The target is the translesion error-prone DNA polymerase V autoproteolytic subunit from Betaproteobacteria.

Target sequence, possibly a single domain: MSLDAHLVEHREATFFARVAGDSMTGFGIHDGDLLVVDRAREAADRSVVIAVVDGEFTVKQLCRLPEGVLLRACGQGHGDILVTAEQNLTIWGVVRWAIHRV

Starting nanobody and first parent, numbered sequentially along the chain: QVQLVESGGGLVQPGGSLRLSCAASGFTISNAVIGWYRQAPGKQRELVARFIYGGSTNYADSVKGRFTISGDNAKNTVYLQMNSLKPEDTAVYYCNAKFFDLGYVGRTYDYWGQGTQVTVSS

Folding the sequences together gives this model.
Amino acid sequence: MSLDAHLVEHREATFFARVAGDSMTGFGIHDGDLLVVDRAREAADRSVVIAVVDGEFTVKQLCRLPEGVLLRACGQGHGDILVTAEQNLTIWGVVRWAIHRV
Amino acid sequence: QVQLVESGGGLVQPGGSLRLSCAASGFTISNAVIGWYRQAPGKQRELVARFIYGGSTNYADSVKGRFTISGDNAKNTVYLQMNSLKPEDTAVYYCNAKFFDLGYVGRTYDYWGQGTQVTVSS
Repeated sequence: MSLDAHLVEHREATFFARVAGDSMTGFGIHDGDLLVVDRAREAADRSVVIAVVDGEFTVKQLCRLPEGVLLRACGQGHGDILVTAEQNLTIWGVVRWAIHRV
Repeated sequence: QVQLVESGGGLVQPGGSLRLSCAASGFTISNAVIGWYRQAPGKQRELVARFIYGGSTNYADSVKGRFTISGDNAKNTVYLQMNSLKPEDTAVYYCNAKFFDLGYVGRTYDYWGQGTQVTVSS
């Protein structure tokens, strides 16, 4: 089994990124992990995404709520972003895999 | 080396048009958030337009309908087309790029060009 055949759905829109720090450990994503990011995939509710909010990159979980879109941090209320009508949100890419070296 | 080089500024009469260019090197504009900002004398720098390739564009209310931001991936260049220029558009215009470190999601970089002067006067 080829690893890229298993992990890569859209080859031309797939990016690999190394994680720095521990801000995403609540998503099971750890320092040094290799992320497989798909820029062609449409984000679903509860997807982990690389988003741009008012020009700034962030990695969050996308949550669709009756009151709007919440970009949720690692399950704690601290660092969550409730996206308002005045803010500009773009989903840059969807995190599909985190590859953890043991 | 990351560089942003603005060009296309100059003197123009009210109602005229200019096209600013921001030529990027050291990164690919398709992987960045590119913005045009302006700063008039004695004023704070303000966002004019923001561009994410394949994504959204955003404009300051004062320029909506008059200015258009666009990108050309083949030339790695972002443009600001400025139509129906007014004296209040007089400022130094700066190109800004934000992108994350190669291979590091949790780290972003923020680079600025040197600026190009736009003067709208009779």

Every structure and binding outcome here comes from computation, not experiment.

Design 1 changes the binder's R to K at position 50 and Y to A at 104. R50 lies against target D54 and G55, hydrogen-bonding to the D54 backbone; Y104 rests on target A20. For binding, is this an upgrade or a downgrade?

Prediction: A downgrade. No reliable pose emerges. Lysine's shorter reach or the missing ring could be responsible.

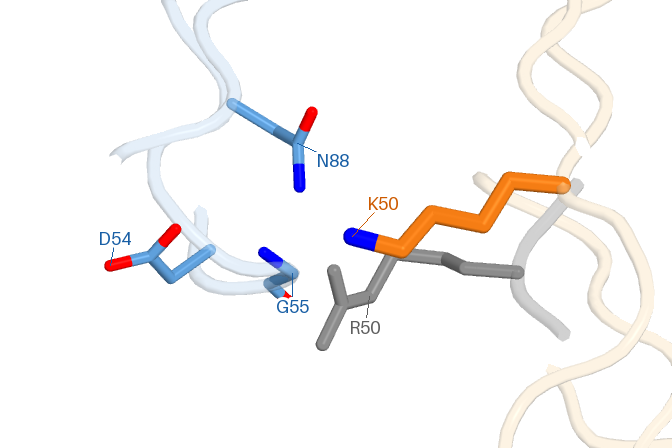
R to K at 50 near target D54 and G55, with the old side chain gray, the new one orange and target residues blue. Dashes in these pictures mark polar contacts in a single prediction; only those that persist from model to model count as bonds in the text.

Design 2 changes V to W at 33, in CDR1, and Y to K at 104, in CDR3. V33 nestles against target V52 and F57, and Y104 against target A20. Would this likely compromise the binder's hold?

Prediction: Yes, likely. The complex is too uncertain to read, though tryptophan may crowd a space suited to valine.

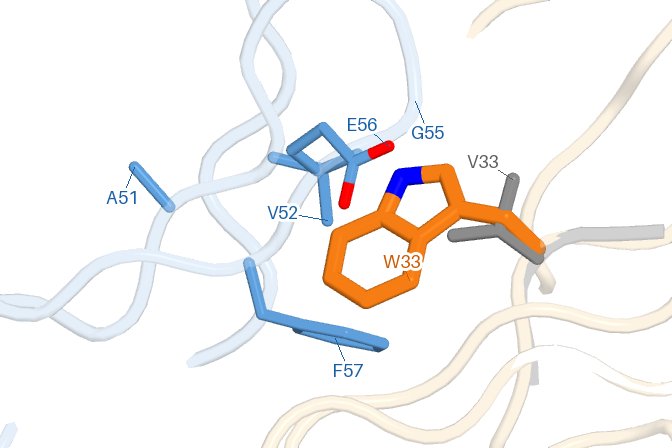
V to W at 33, overlaid on the parent's pose, near target V52 and F57.

Design 3 changes Y to V at 53 and G to L at 103. Their backbones hydrogen-bond to target R39 and R18, respectively. What's the binding outcome?

Prediction: No meaningful shift, so the parent stays. Both new residues only graze those partners, and binder R50 loses its hydrogen bond. These bonds may be dispensable.

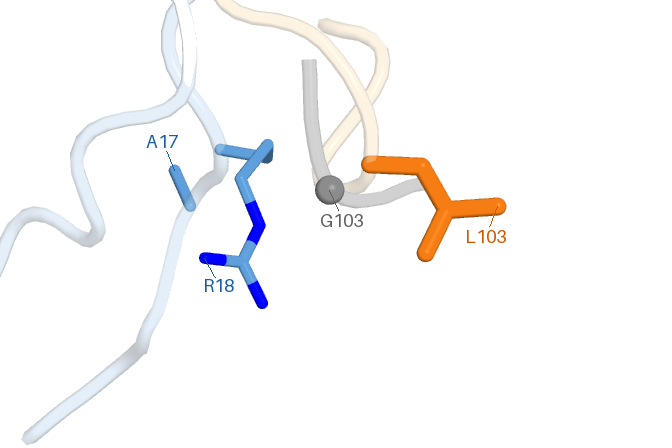
G to L at 103 beside target A17 and R18.

Design 4 changes K to R at 98 and F to D at 100. K98 leans on target E56, while F100 sits against target I50, F57 and W92. Upgrade or downgrade?

Prediction: A downgrade, with no dependable pose. Putting a charge in a hydrophobic patch is the likelier cause, though neither edit is tested alone.

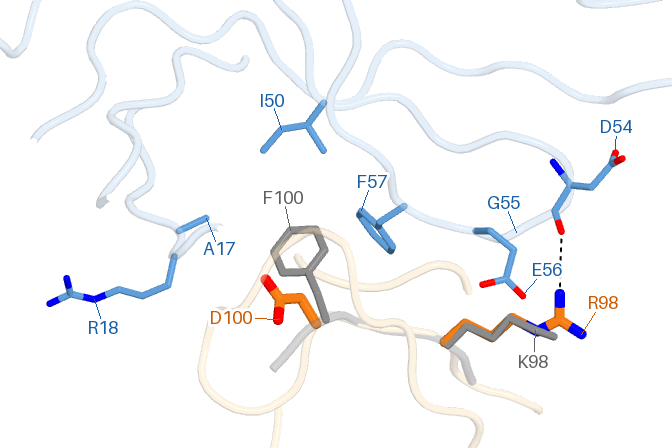
K to R at 98 and F to D at 100 near target I50, E56 and F57.

Design 5 changes Y to R at 53 and S to D at 56, both in CDR2. The Y53 backbone bonds to target R39, and S56 to target T90. Is the hold likely to suffer?

Prediction: Unlikely; it probably stays the same, and the parent is kept. R53 brings like charge near target R39, D56 hardly reaches target T90, and binder R50 loses its bond. A new hydrogen bond from binder N58 to target N88 may compensate.

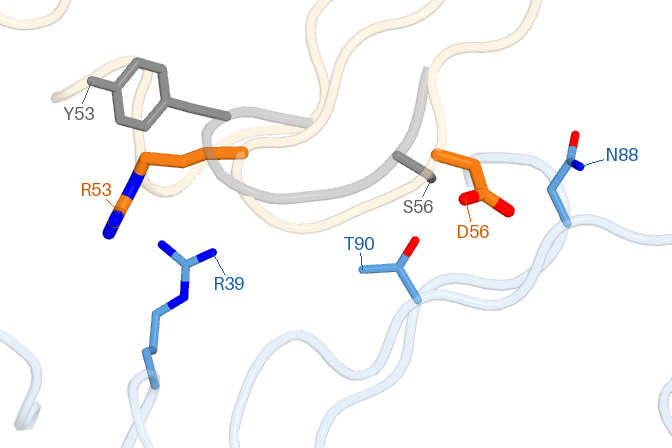
Y to R at 53 and S to D at 56 near target R39 and T90.

Design 6 changes F to W at 100 and G to S at 103. F100 occupies the target's I50, F57 and W92 patch, and G103 pairs backbones with target R18. What happens to binding?

Prediction: A reduction, with no trustworthy pose. Since position 103 has accepted leucine, tryptophan's bulk is the stronger suspect.

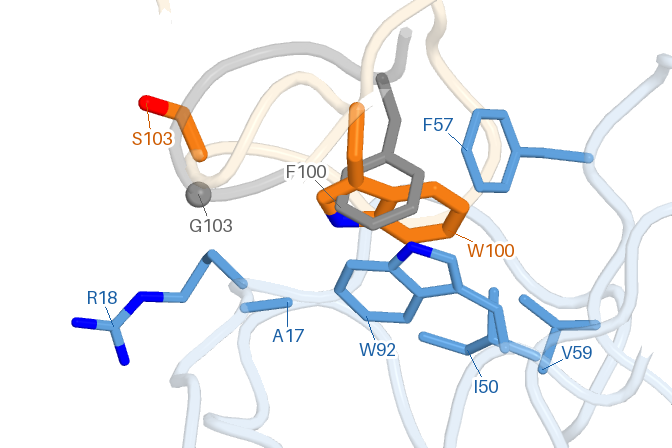
F to W at 100 and G to S at 103 near target R18, I50, F57 and W92.

Design 7 changes R to K at 50 and F to Y at 100. R50 meets target D54 and G55, and F100 the hydrophobic patch. Is this an upgrade or a downgrade?

Prediction: A downgrade. The binder's placement is unresolved. Even conservative edits may matter: lysine lacks arginine's flat guanidinium, and tyrosine brings a hydroxyl into greasy surroundings.

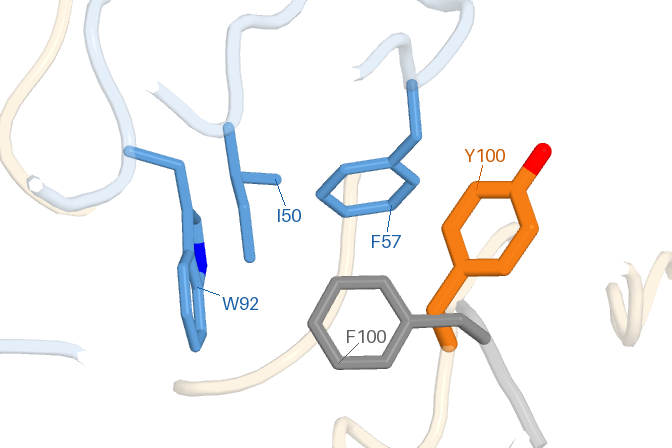
F to Y at 100, overlaid on the parent's pose, near target I50, F57 and W92.

Design 8 changes S to N at 56 and G to A at 106. S56 bonds to target T90, while G106 only brushes target A20. Would this compromise the hold?

Prediction: Unlikely; it is about level, and the parent stays. N56 bonds to the target L89 backbone, and A106 touches target A17 and R18, pairing backbones with the latter. Binder N58 bonds to target N88, and binder L102 meets target W92. Why these additions bring no gain is unclear.

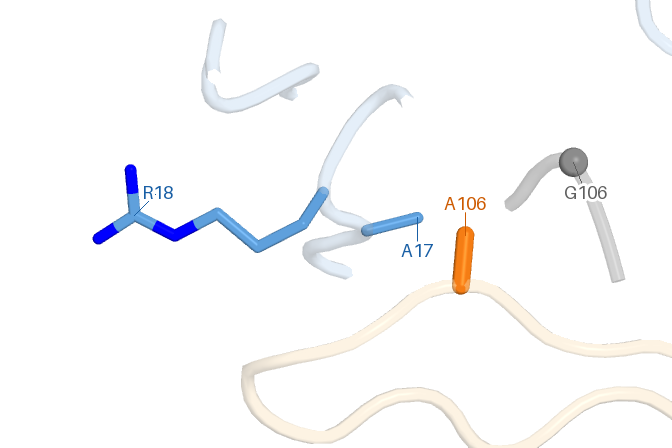
G to A at 106 near target A17 and R18, with the parent overlaid on the new pose.

Design 9 changes Y to N at 104 and G to F at 106. Y104 rests on target A20, which G106 scarcely reaches. What's the binding outcome?

Prediction: A large improvement, making this the parent. N104 still touches target A20 and now hydrogen-bonds to its backbone, F106 covers target M24 and V59, and binder L102 pairs backbones with target R18. Added hydrophobic burial and a better-seated CDR3 could both contribute.

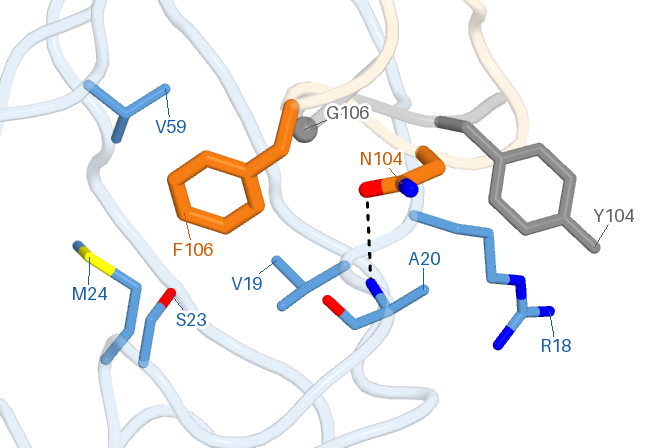
Y to N at 104 and G to F at 106 near target A20, M24 and V59.

Design 10 changes R to V at 50 and Y to F at 53. R50 engages target D54 and G55, and the Y53 backbone bonds to target R39. Upgrade or downgrade?

Prediction: A large downgrade. F53 keeps the backbone bond, but V50 just skims target G55. New contacts from binder L47, N58 and K98 to target D54, T90 and F57, respectively, do not rescue it. Losing arginine's reach and charge beside an aspartate is the probable cost.

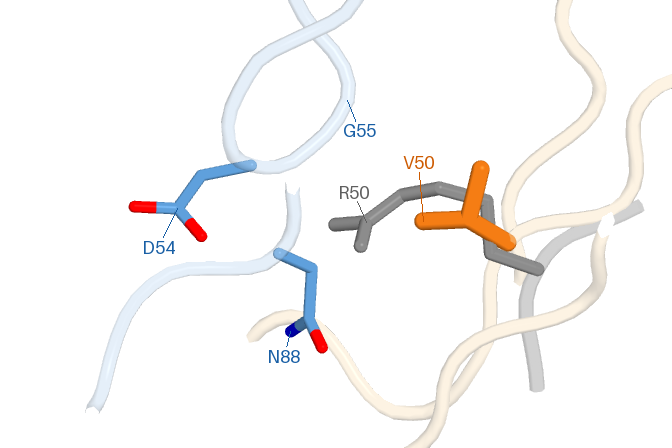
R to V at 50 near target D54 and G55.

Design 11 changes F to Y at 100 and N back to Y at 104. F100 contacts target I50, F57 and W92; N104 bonds to the target A20 backbone. Is the hold likely to suffer?

Prediction: Yes, severely, and no credible pose remains. The hydroxyl at 100 is again suspect, but undoing the asparagine could also hurt.

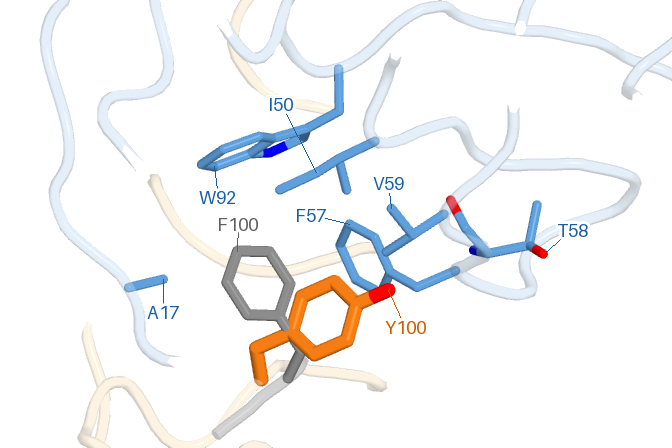
F to Y at 100, overlaid on the parent's pose, near target I50, F57 and W92.

Design 12 changes R to K at 50 and S to T at 56. R50 bonds to the target D54 backbone, and S56 to target T90. What happens to binding?

Prediction: A reduction. T56 preserves its bond, while K50 nearly loses touch with target D54 and G55. Binder S30 gains contacts with target F15 and W92, and binder N58 no longer rests on target N88. Positive charge alone seems insufficient at 50.

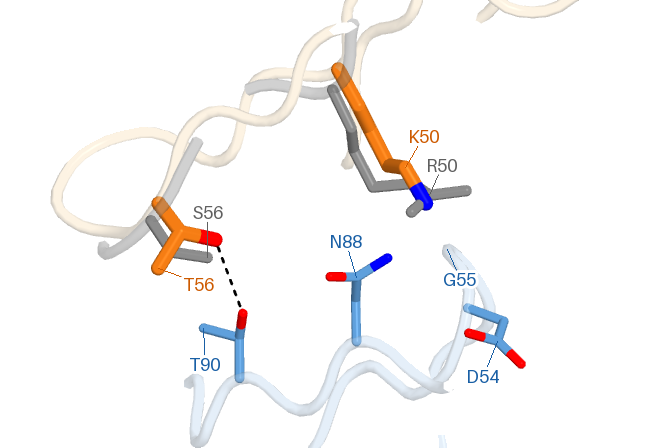
R to K at 50 and S to T at 56 near target D54, G55 and T90.

Design 13 changes F to L at 100 and L to S at 102. F100 fills the hydrophobic patch, and L102 pairs backbones with target R18. Is this an upgrade or a downgrade?

Prediction: An upgrade, and the new parent. L100 keeps target I50, F57 and W92 and adds F15, while S102 retains the backbone bond. Binder V105 gains target A17 and I50, although N104 loses its hydrogen bond. Smaller side chains may let the loop settle closer.

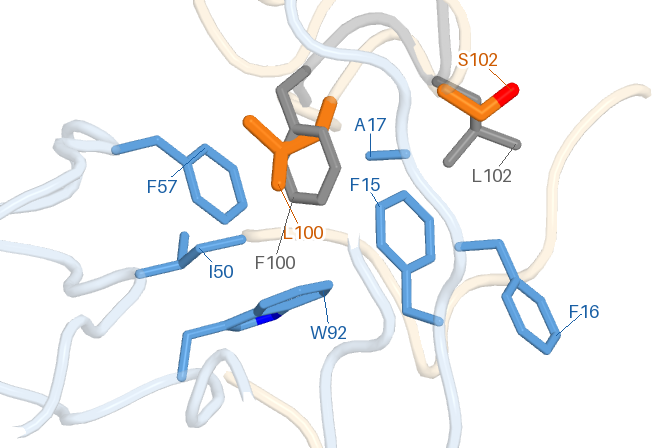
F to L at 100 and L to S at 102 near target F15, I50, F57 and W92.

Design 14 changes V to W at 33 and S to N at 102. V33 fits against target V52, G55 and F57, and S102 pairs backbones with target R18. Would this compromise the hold?

Prediction: Yes, probably by a lot. No convincing pose is found. Position 102 has held both leucine and serine, so crowding at 33 seems likelier.

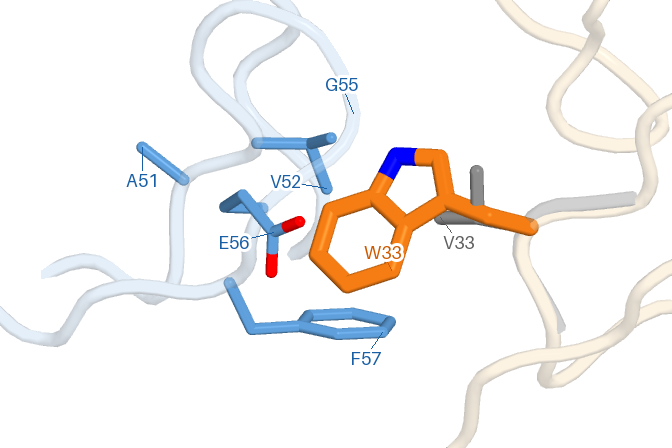
V to W at 33, overlaid on the parent's pose, near target V52, G55 and F57.

Design 15 changes N to Q at 31 and F to Y at 106. N31 hydrogen-bonds to target R39, and F106 covers target M24 and V59. What's the binding outcome?

Prediction: A reduction. Q31 trades its bond for contact with target F15. Y106 keeps both neighbours and bonds to target S23, which perhaps fails to repay the lost bond or the cost of desolvating a hydroxyl.

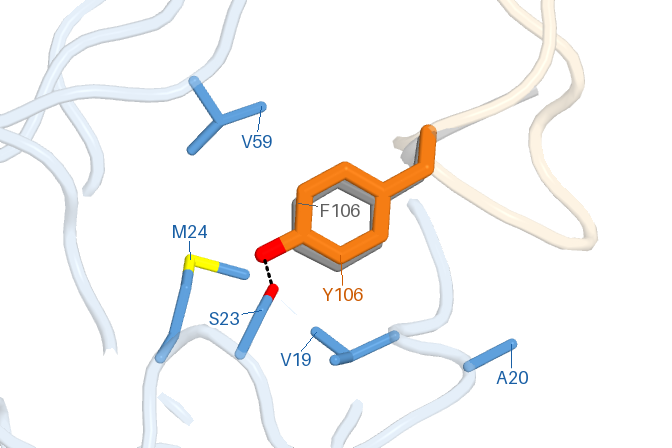
F to Y at 106 near target S23, M24 and V59.

Design 16 changes N to D at 104 and V to L at 105. N104 touches target A20; V105 sits among target A17, L35, I50 and V59 and pairs backbones with R18. Upgrade or downgrade?

Prediction: A downgrade. D104 stays on target A20, and L105 keeps everything except target L35. The new charge may be unwelcome, or leucine may suit the site less than strand-favoring valine.

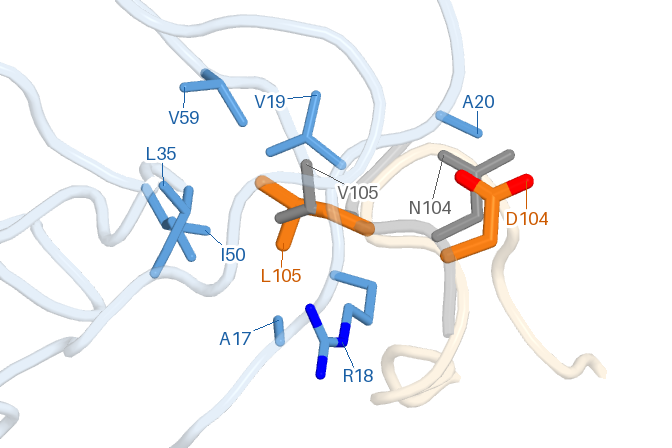
N to D at 104 and V to L at 105 near target A20, L35, I50 and V59.

Design 17 changes G to S at 103 and F to G at 106. G103 now only grazes target R18, while F106 lies on target M24 and V59. Is the hold likely to suffer?

Prediction: Unlikely; it probably stays the same, and the parent is kept. S103 remains marginal, and G106 makes no lasting contact. Binder V105 moves from target I50 and V59 to M24, perhaps partly replacing the ring, which appears nonessential here.

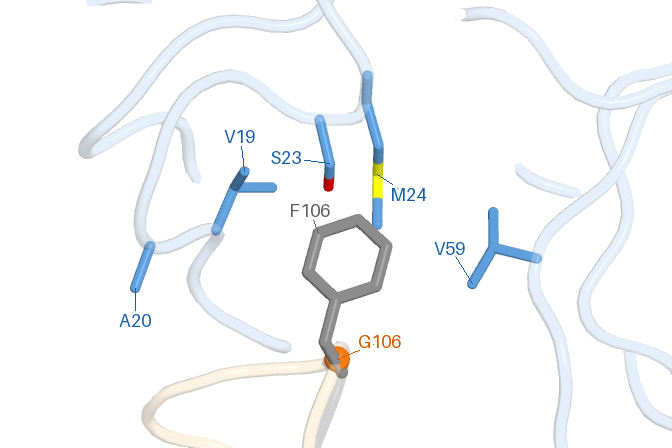
F to G at 106 near target M24 and V59.

Design 18 changes V to D at 33 and F to L at 106. V33 contacts target V52, G55 and F57, and F106 target M24 and V59. What happens to binding?

Prediction: A large reduction, with no reliable pose. Since 106 can tolerate even glycine, burying aspartate at 33 is the likelier cause.

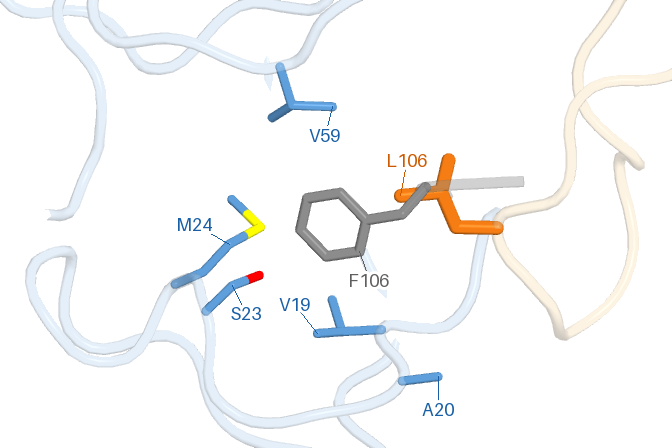
F to L at 106, overlaid on the parent's pose, near target M24 and V59.

The best overall is design 13, carrying F to L at 100, L to S at 102, Y to N at 104 and G to F at 106. It is predicted to bind far better than the start, with moderate confidence in its interface.

Final sequence: QVQLVESGGGLVQPGGSLRLSCAASGFTISNAVIGWYRQAPGKQRELVARFIYGGSTNYADSVKGRFTISGDNAKNTVYLQMNSLKPEDTAVYYCNAKFLDSGNVFRTYDYWGQGTQVTVSS

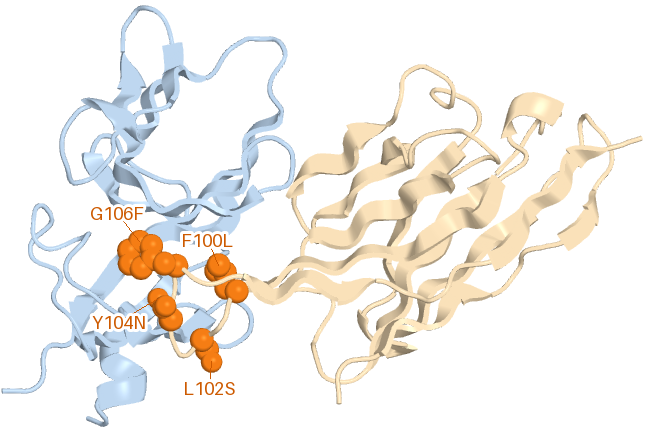
The final complex, with the target pale blue, the binder pale orange and the changed side chains as orange spheres.

The predictions favor compact hydrophobic side chains on this target's strands: binder V33 against target V52 and F57, L100 against target F15, I50, F57 and W92, and V105 against target A17, L35, I50 and V59. The binder's backbone at 102 and 105 pairs with target R18, with serine at 102 and neutral asparagine at 104 beside target A20. Phenylalanine at 106 suits target M24 and V59 but can be spared in at least one context.

Among the binder's polar residues, the predictions favor arginine at 50 for target D54 and G55 and, more tentatively, asparagine at 31 for target R39. Binder positions 53, 56 and 103 look permissive. Because edits come in pairs, individual blame is inferred, but the choices to avoid are tryptophan or aspartate at 33, tryptophan, tyrosine or aspartate at 100, and lysine or valine at 50.